# A nanobody against an *Advenella* serine/threonine phosphatase: the interface, change by change

## The two partners and the site

The target is a serine/threonine-protein phosphatase from *Advenella*, a member of an enzyme class that removes phosphate groups from proteins. The sequence used here may be one domain of it.

Target sequence: MAYVHTFDLNRVGRDFVVGDIHGHYTKLMHALDNVAFDAGQDRLFSVGDLVDRGTENEPVVNLIGTGWFFPVCGNHDDYAIRYHRIGRMDEDNYRRNGGSWFIETSTDKREKLVAQLERLPMAIEVATINGRIGIVHADVPCRHWNNLERYLTSKSGRQRVMWSRDRFERQDTTRVDGVDHVIVGHNCHPDIITLGNVHHIDTGGWLPDEHKGHFTLLEISKPGLL

The binder is a nanobody, a single antibody domain that reaches its target mainly through three loops, CDR1, CDR2 and CDR3.

Starting nanobody sequence: DVQLQESGGGLVQAGGSLRLSCAASGSIGDFETMGWWRQAPGKEREFVARIFVFFPDELADSVKGRFTISIDSAENTLALQMNRLKPEDTAVYYCFAANDFLYWGQGTQVTVSS

In silico complex, binder last:
Amino acid sequence: MAYVHTFDLNRVGRDFVVGDIHGHYTKLMHALDNVAFDAGQDRLFSVGDLVDRGTENEPVVNLIGTGWFFPVCGNHDDYAIRYHRIGRMDEDNYRRNGGSWFIETSTDKREKLVAQLERLPMAIEVATINGRIGIVHADVPCRHWNNLERYLTSKSGRQRVMWSRDRFERQDTTRVDGVDHVIVGHNCHPDIITLGNVHHIDTGGWLPDEHKGHFTLLEISKPGLL
Amino acid sequence: DVQLQESGGGLVQAGGSLRLSCAASGSIGDFETMGWWRQAPGKEREFVARIFVFFPDELADSVKGRFTISIDSAENTLALQMNRLKPEDTAVYYCFAANDFLYWGQGTQVTVSS
């Protein structure tokens, strides 16, 4: 079992990475239509946070295993897993963070959804024309990307990959060695924020319309990332 | 929109104590984490302490055993109790809170004289 899933160069189509989705299936489909996404040749990677806040959570989760959609596990996906598997979770906090849809779903349906979410890797690595691209939800907890699989064997390492805000809080520009770029979500901002070789692409596509956020759909298979 | 306001800073002699407070304009229960960072003149911002909803509280090694972080839900405030203060603790202390967004207070000056 590997925590880091590796993808070879896509020789037939394009590769994209999308920011946090939060149950916005219809808006995601529109974003894919805008680039004429071809599920037969193109691949869509995701920084995680498939669920919570939005109203179309199950349709987004059901994209897992389609063969063209490859997300990592985000902290909101981890919320659902922890709520169902552990049961010792602050329910009021989870509701306030957009989890009511999951809490109010039947136990049978929660089991099916969590079984899908538990298939999500902690990290993805993609070979591209722009070099090796790493994808995690929040941050890389080690200096060198090649050490990441080892760090992820610990609960602390997995927690940091999904939940850490330290880089963003510090505005830490230290590079992650051993990888050309890392793409993350987790911290919502209207612009893409780059710190070292770490690119934060949660540009608020999941926000209510009055906030005017958008999905960043970053094409990583073309020259000149960003 | 969430606003954070620090209070309790000031001048204290080495070995003394201060208690910082951070008032939030919204419900403190809306956040996954709250905490304190500090910045001394000419240095980068440094983590001090934080409370997580789902994980054990975390303190920087430099303050463990001397500082205590807590939430007063009734007063909707975050607190940092700072004991046995050292000149090295001199900094502007910033309250932060986070969910999908990061929120920072304006900062409060703590000065520890030798």

Residues are numbered sequentially along each chain. The structures, contacts and binding effects described below are all computed predictions, and none has been tested by measurement.

The modelled site is built mostly from helices, with a few loops at its edge. One part presents the target's Asn93, Arg96 and Asn97, which face CDR1. Beside it, the target's Tyr79, Arg82, Met89 and Trp163 form a largely aromatic surface met by CDR2. A charged stretch follows, with the target's Arg165, Asp166, Glu169 and Arg170, and the target's Arg53, Cys188, Trp206 and Leu207 lie where CDR3 arrives.

In the starting nanobody, Glu32 of CDR1 forms a salt bridge with the target's Arg165, and Arg50 of CDR2 pairs with the target's Asp166 and Glu169. Phe54 and Phe55 of CDR2 both pack on the target's Trp163. In CDR3, Asp100 forms a salt bridge with the target's Arg53, while Phe101 lies against the target's Cys188, Trp206 and Leu207. Each step below alters this nanobody and is compared with the working design, meaning the best version reached so far.

## CDR1 at Arg96, CDR3 at Cys188 and Arg165

The first step is D30S, in CDR1, and its predicted effect is positive. Asp30 of the nanobody forms a salt bridge with the target's Arg96. Ser30 gives up that charge pair but still packs on Arg96, and its backbone gains a hydrogen bond to the target's Asn97. Farther away, the nanobody's Asp100 is no longer close to the like-charged Asp20 of the target. The smaller side chain may let the loop settle nearer the helix, which would make up for the lost salt bridge. Ser30 enters the working design.

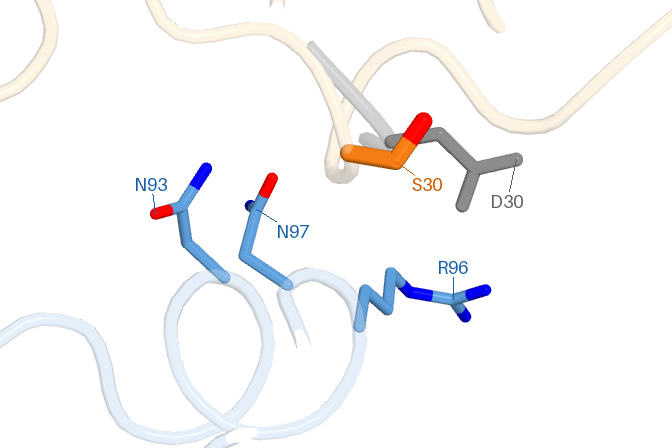
Close-up of D30S, with the old side chain in gray, the new one in orange and the target's Asn93, Arg96 and Asn97 in blue. The close-ups each come from a single predicted structure, whose polar contacts are dashed; the text goes by what most predictions agree on, which may be fewer bonds.

The next step, F101L, moves to CDR3 and is predicted to be strongly damaging. In the working design, Phe101 packs on the target's Cys188 and Leu207. With Leu101 the model no longer places the nanobody at the site with confidence, so there are no new contacts to compare. Leucine is also hydrophobic, but it is smaller and has no aromatic ring, so the likely loss is the broad face that phenylalanine offers. Phe101 stays.

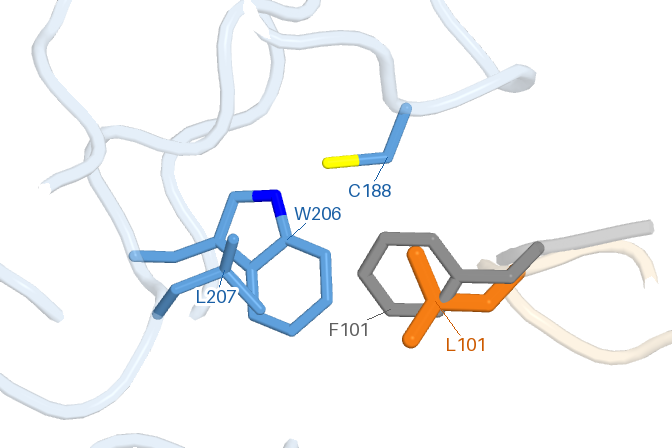
Close-up of F101L, with the target's Cys188, Trp206 and Leu207 drawn.

N99Y, two residues earlier in the same loop, scores far below the working design. Asn99 contributes through its backbone, which hydrogen-bonds to the target's Arg165. With Tyr99 the predicted placement becomes unreliable, and that bond cannot be counted on. Tyrosine is much bulkier than asparagine, and the loop may have no room for it while keeping its backbone near Arg165. The working design retains Asn99.

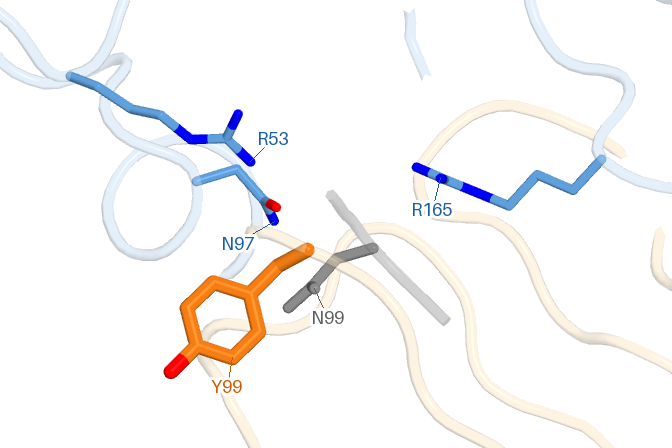
Close-up of N99Y, with the target's Arg53, Asn97 and Arg165 drawn.

## CDR2 and CDR1 around Trp163

The following step is F55Y, in CDR2, and it is inferior by the score. Phe55 packs on the target's Gln159 and Trp163. Tyr55 keeps both contacts and adds a hydrogen bond to the target's Asp78, so the contact list alone would suggest a gain. It does not explain the result. One possibility is that the added hydroxyl costs more in lost contact with water than its new bond returns. Phe55 is kept.

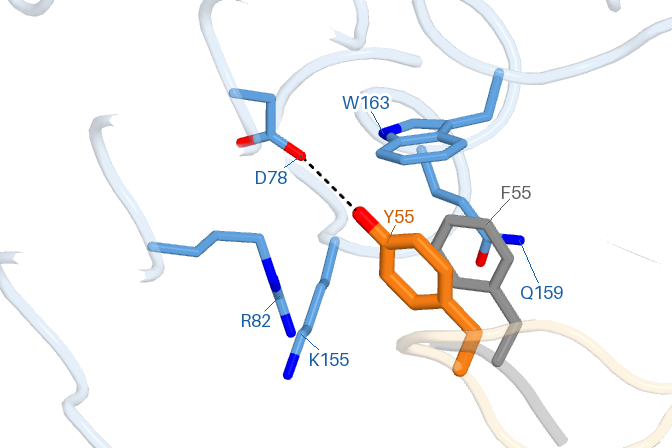
Close-up of F55Y, with the target's Asp78, Arg82, Lys155, Gln159 and Trp163 drawn.

F52T, also in CDR2, is predicted to be advantageous. Neither Phe52 nor Thr52 has a steady contact with the target, so any benefit must be indirect. Elsewhere in the model, the nanobody's Glu32 gains a hydrogen bond to the target's His76, and Val53 shifts its packing from the target's Asn93 to Trp163. Threonine is smaller and more polar than phenylalanine, which may suit a position with no partner on the target. Thr52 joins Ser30 in the working design.

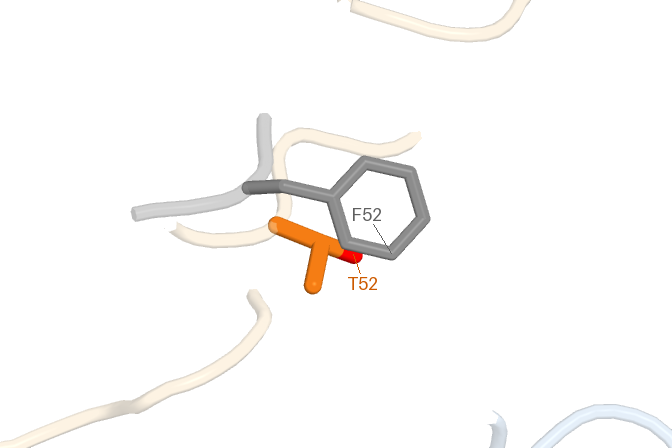
Close-up of F52T, where no target residue is close enough to be drawn.

E32D returns to CDR1, and here the predicted effect is negative. Glu32 does several jobs in the working design: it hydrogen-bonds to the target's Asn75 and His76, packs on Trp163 and forms a salt bridge with Arg165. Asp32 keeps the packing and the salt bridge but loses both hydrogen bonds. Nearby, the nanobody's Ser27 gains a hydrogen bond to the target's Arg96, while Phe54 loses its packing on Met89. Aspartate carries the same charge on a shorter side chain, so reach is the probable difference. Glu32 remains.

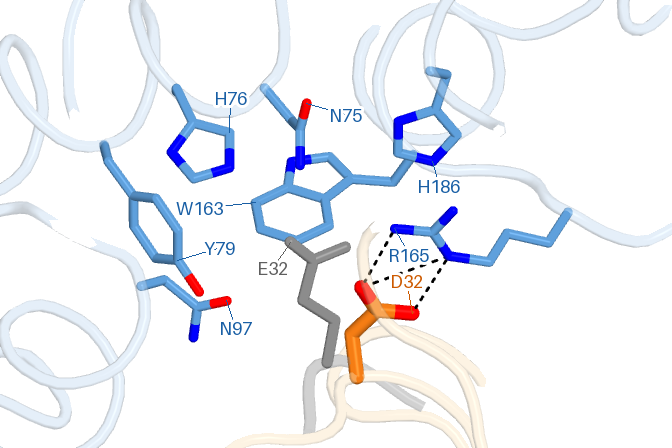
Close-up of E32D, with the target's Asn75, His76, Tyr79, Asn97, Trp163, Arg165 and His186 drawn.

Position 55 is then tried with an aliphatic residue. This change, F55V, falls far below the working design by the score. Phe55 rests on the target's Gln159 and Trp163, and with Val55 the model loses its confident placement of the nanobody. Valine is hydrophobic but much smaller and not aromatic, so it probably covers too little of Trp163. Phe55 stays in place.

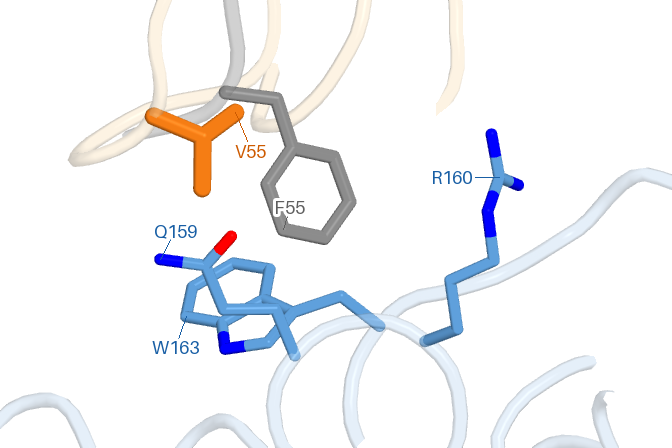
Close-up of F55V, with the target's Gln159, Arg160 and Trp163 drawn.

F55R puts a long, positively charged side chain at the same position, and it too is predicted to be severely damaging. Again no dependable placement survives, so the fate of the contacts with the target's Gln159 and Trp163 cannot be read. Arginine has the length to reach the surface, but it replaces a neutral ring with a charge, and the target's own Arg160 is close by. That exchange seems a poor match for this patch. The working design is unchanged.

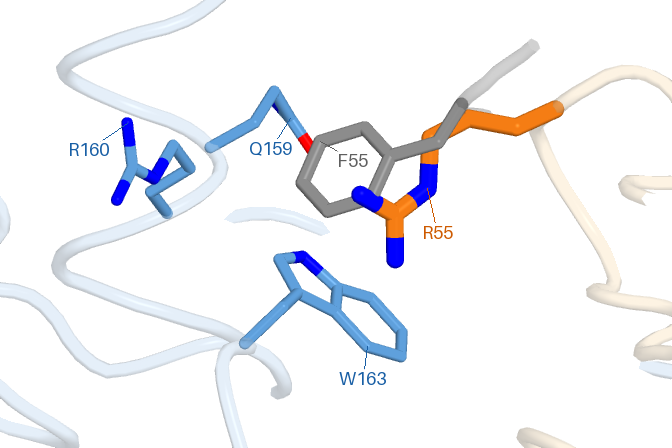
Close-up of F55R, with the target's Gln159, Arg160 and Trp163 drawn.

## CDR3 near Glu169, and the outer part of CDR2

At the start of CDR3, the change F96S is superior by the score. Phe96 packs on the target's Glu169, whereas Ser96 only grazes it. Meanwhile the nanobody's Leu102 gains packing on the target's Phe168. A hydrophobic ring has little to gain from a charged carboxylate, so trimming it may cost little and leave Leu102 better placed. Ser96 is carried forward with Ser30 and Thr52.

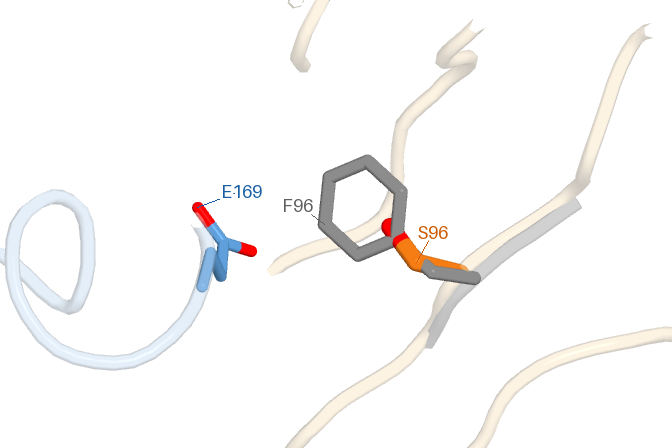
Close-up of F96S, with the target's Glu169 drawn.

D57P, in CDR2, is predicted to be tolerated, scoring about level with the working design. Neither Asp57 nor Pro57 has a steady contact with the target, and no other contact is seen to change. A position this detached from the interface can plausibly exchange a charged residue for a rigid one with little effect on predicted binding. Since it brings no clear gain, Asp57 is retained.

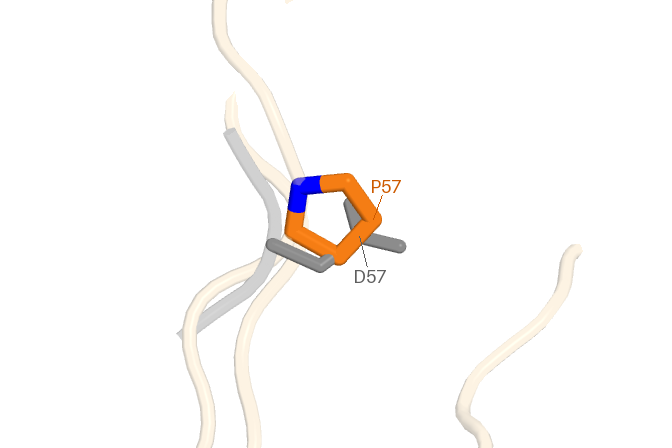
Close-up of D57P, where no target residue is close enough to be drawn.

L102R, back in CDR3, scores far below the working design. Leu102 packs on the target's Phe168 and Glu169. An arginine might be expected to pair with Glu169, yet with Arg102 the model finds no trustworthy placement at all. Replacing a compact hydrophobic side chain with a long charged one probably sacrifices the fit against Phe168. Leu102 stays.

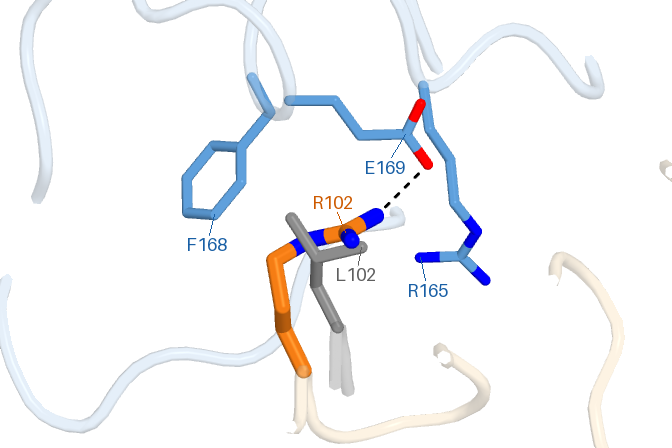
Close-up of L102R, with the target's Arg165, Phe168 and Glu169 drawn.

S96N revisits the position that now holds serine, and it leaves the score essentially where it was. Ser96 makes only slight contact with the target's Glu169, while Asn96 forms a hydrogen bond to it. The extra bond earns no visible advantage, perhaps because both partners would otherwise bond to water. Ser96 remains in the working design.

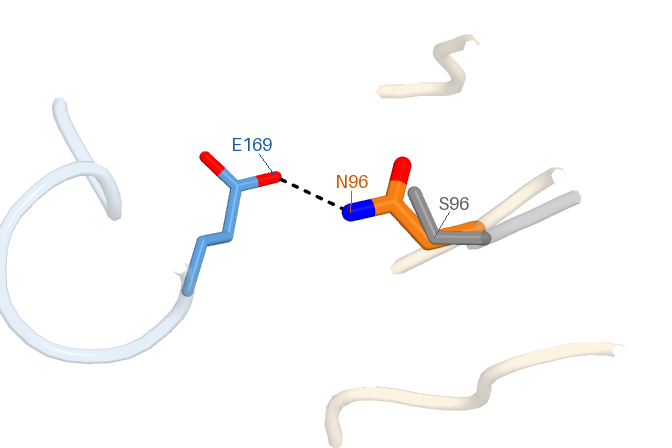
Close-up of S96N, with the target's Glu169 drawn.

## Gln159, Arg96 and Arg53 under the three loops

F55Y is tried again, now alongside Thr52 and Ser96, and this time it is far inferior by the score. As before, Tyr55 maintains the packing on the target's Gln159 and Trp163 and adds a hydrogen bond to Asp78. What differs is that the nanobody's Leu102 loses its packing on the target's Phe168. That loss may contribute, but the contacts do not fully account for so large a drop. Phe55 is kept once more.

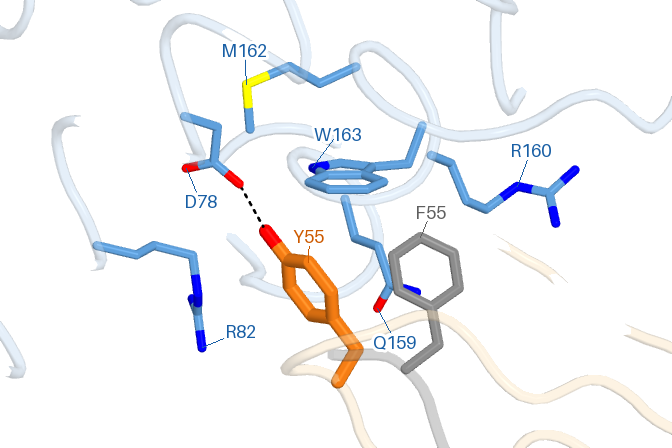
Close-up of F55Y in the later working design, with the target's Asp78, Arg82, Gln159, Arg160, Met162 and Trp163 drawn.

In CDR1, S27R is predicted to be neutral, with no meaningful change in score. Ser27 makes only a light contact with the target's Arg96. Arg27 packs on that residue more fully, but it also brings a second positive charge close to it. The added contact and the repulsion may roughly cancel. Ser27 stays.

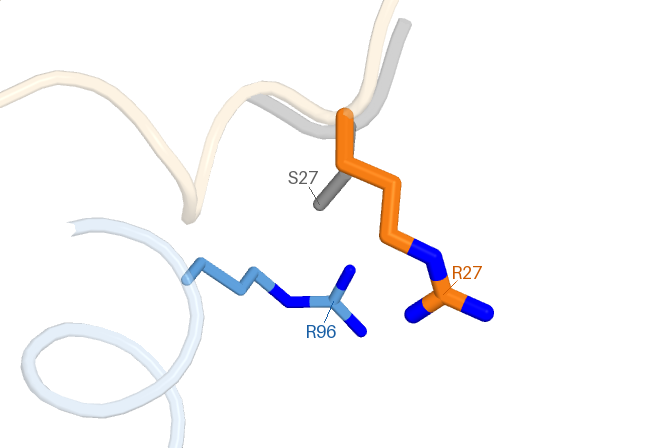
Close-up of S27R, with the target's Arg96 drawn.

D100L, in CDR3, has a strongly negative predicted effect. Asp100 packs on the target's Arg53 and Trp206, forms a salt bridge with Arg53 and shares a backbone-to-backbone hydrogen bond with Cys188. Leu100 preserves the packing but loses both the salt bridge and the backbone bond. A neutral side chain cannot pair with Arg53, which is the likeliest source of the damage. Asp100 is retained.

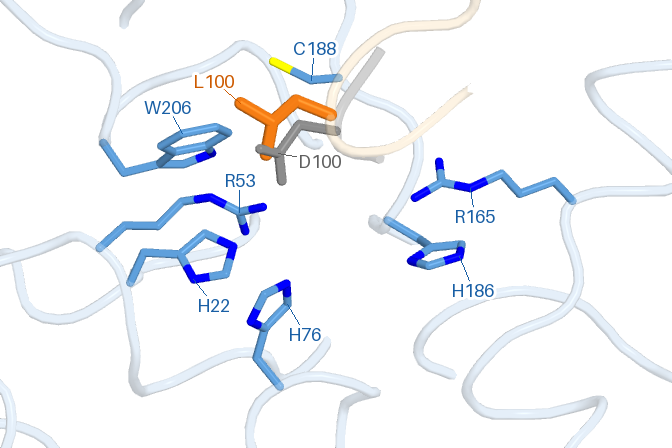
Close-up of D100L, with the target's His22, Arg53, His76, Arg165, His186, Cys188 and Trp206 drawn.

The best design overall is therefore the working design that carries D30S + F52T + F96S. It is predicted to be far superior to the starting nanobody, and its modelled interface is a confident one.

Best design sequence: DVQLQESGGGLVQAGGSLRLSCAASGSIGSFETMGWWRQAPGKEREFVARITVFFPDELADSVKGRFTISIDSAENTLALQMNRLKPEDTAVYYCSAANDFLYWGQGTQVTVSS

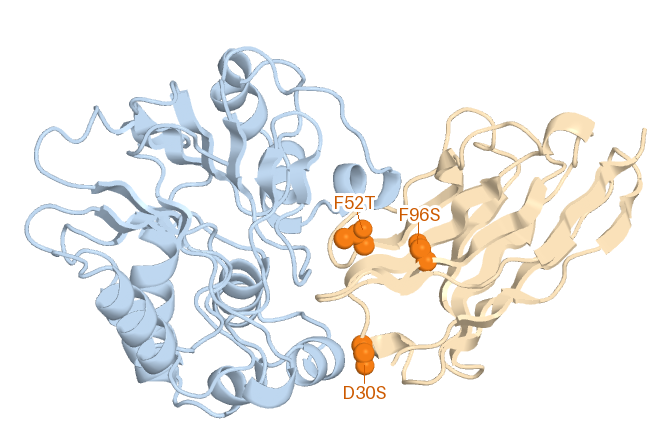
The whole complex, with the target in pale blue, the nanobody in pale orange and the side chains that differ from the start shown as orange spheres.

## What this target wants from a binder

The predictions favor a binder that brings aromatic side chains to the target's hydrophobic surfaces and places acidic ones precisely against its arginines. At position 55, phenylalanine is preferred over tyrosine, valine and arginine, so both the ring and its lack of a polar group appear to matter against Trp163 and Gln159. Position 101 likewise favors phenylalanine over leucine near Cys188 and Leu207. Position 102 suits leucine beside Phe168, and arginine is best avoided there.

Among the charged positions, 32 favors glutamate, whose length lets it reach Asn75 and His76 as well as Arg165. Position 100 favors aspartate, which pairs with Arg53. The untested Arg50 also appears well matched to Asp166 and Glu169. Charge is not always useful, however: at position 30, serine is preferred even though aspartate forms a salt bridge with Arg96, and at position 27 an added arginine brings nothing.

Small residues have their place too. Position 99 favors asparagine over bulky tyrosine, with its backbone close to Arg165. Position 96 favors serine over phenylalanine, and asparagine does equally well. Position 52 favors threonine over phenylalanine without touching the target, for reasons the contacts only hint at, while position 57 accepts either aspartate or proline.

The broader lesson is that a longer contact list does not guarantee a better prediction. Tyrosine at position 55 and asparagine at position 96 each gain a hydrogen bond, and neither improves the score. The predictions favor keeping the aromatic and acidic anchors intact and looking for gains in the side chains around them.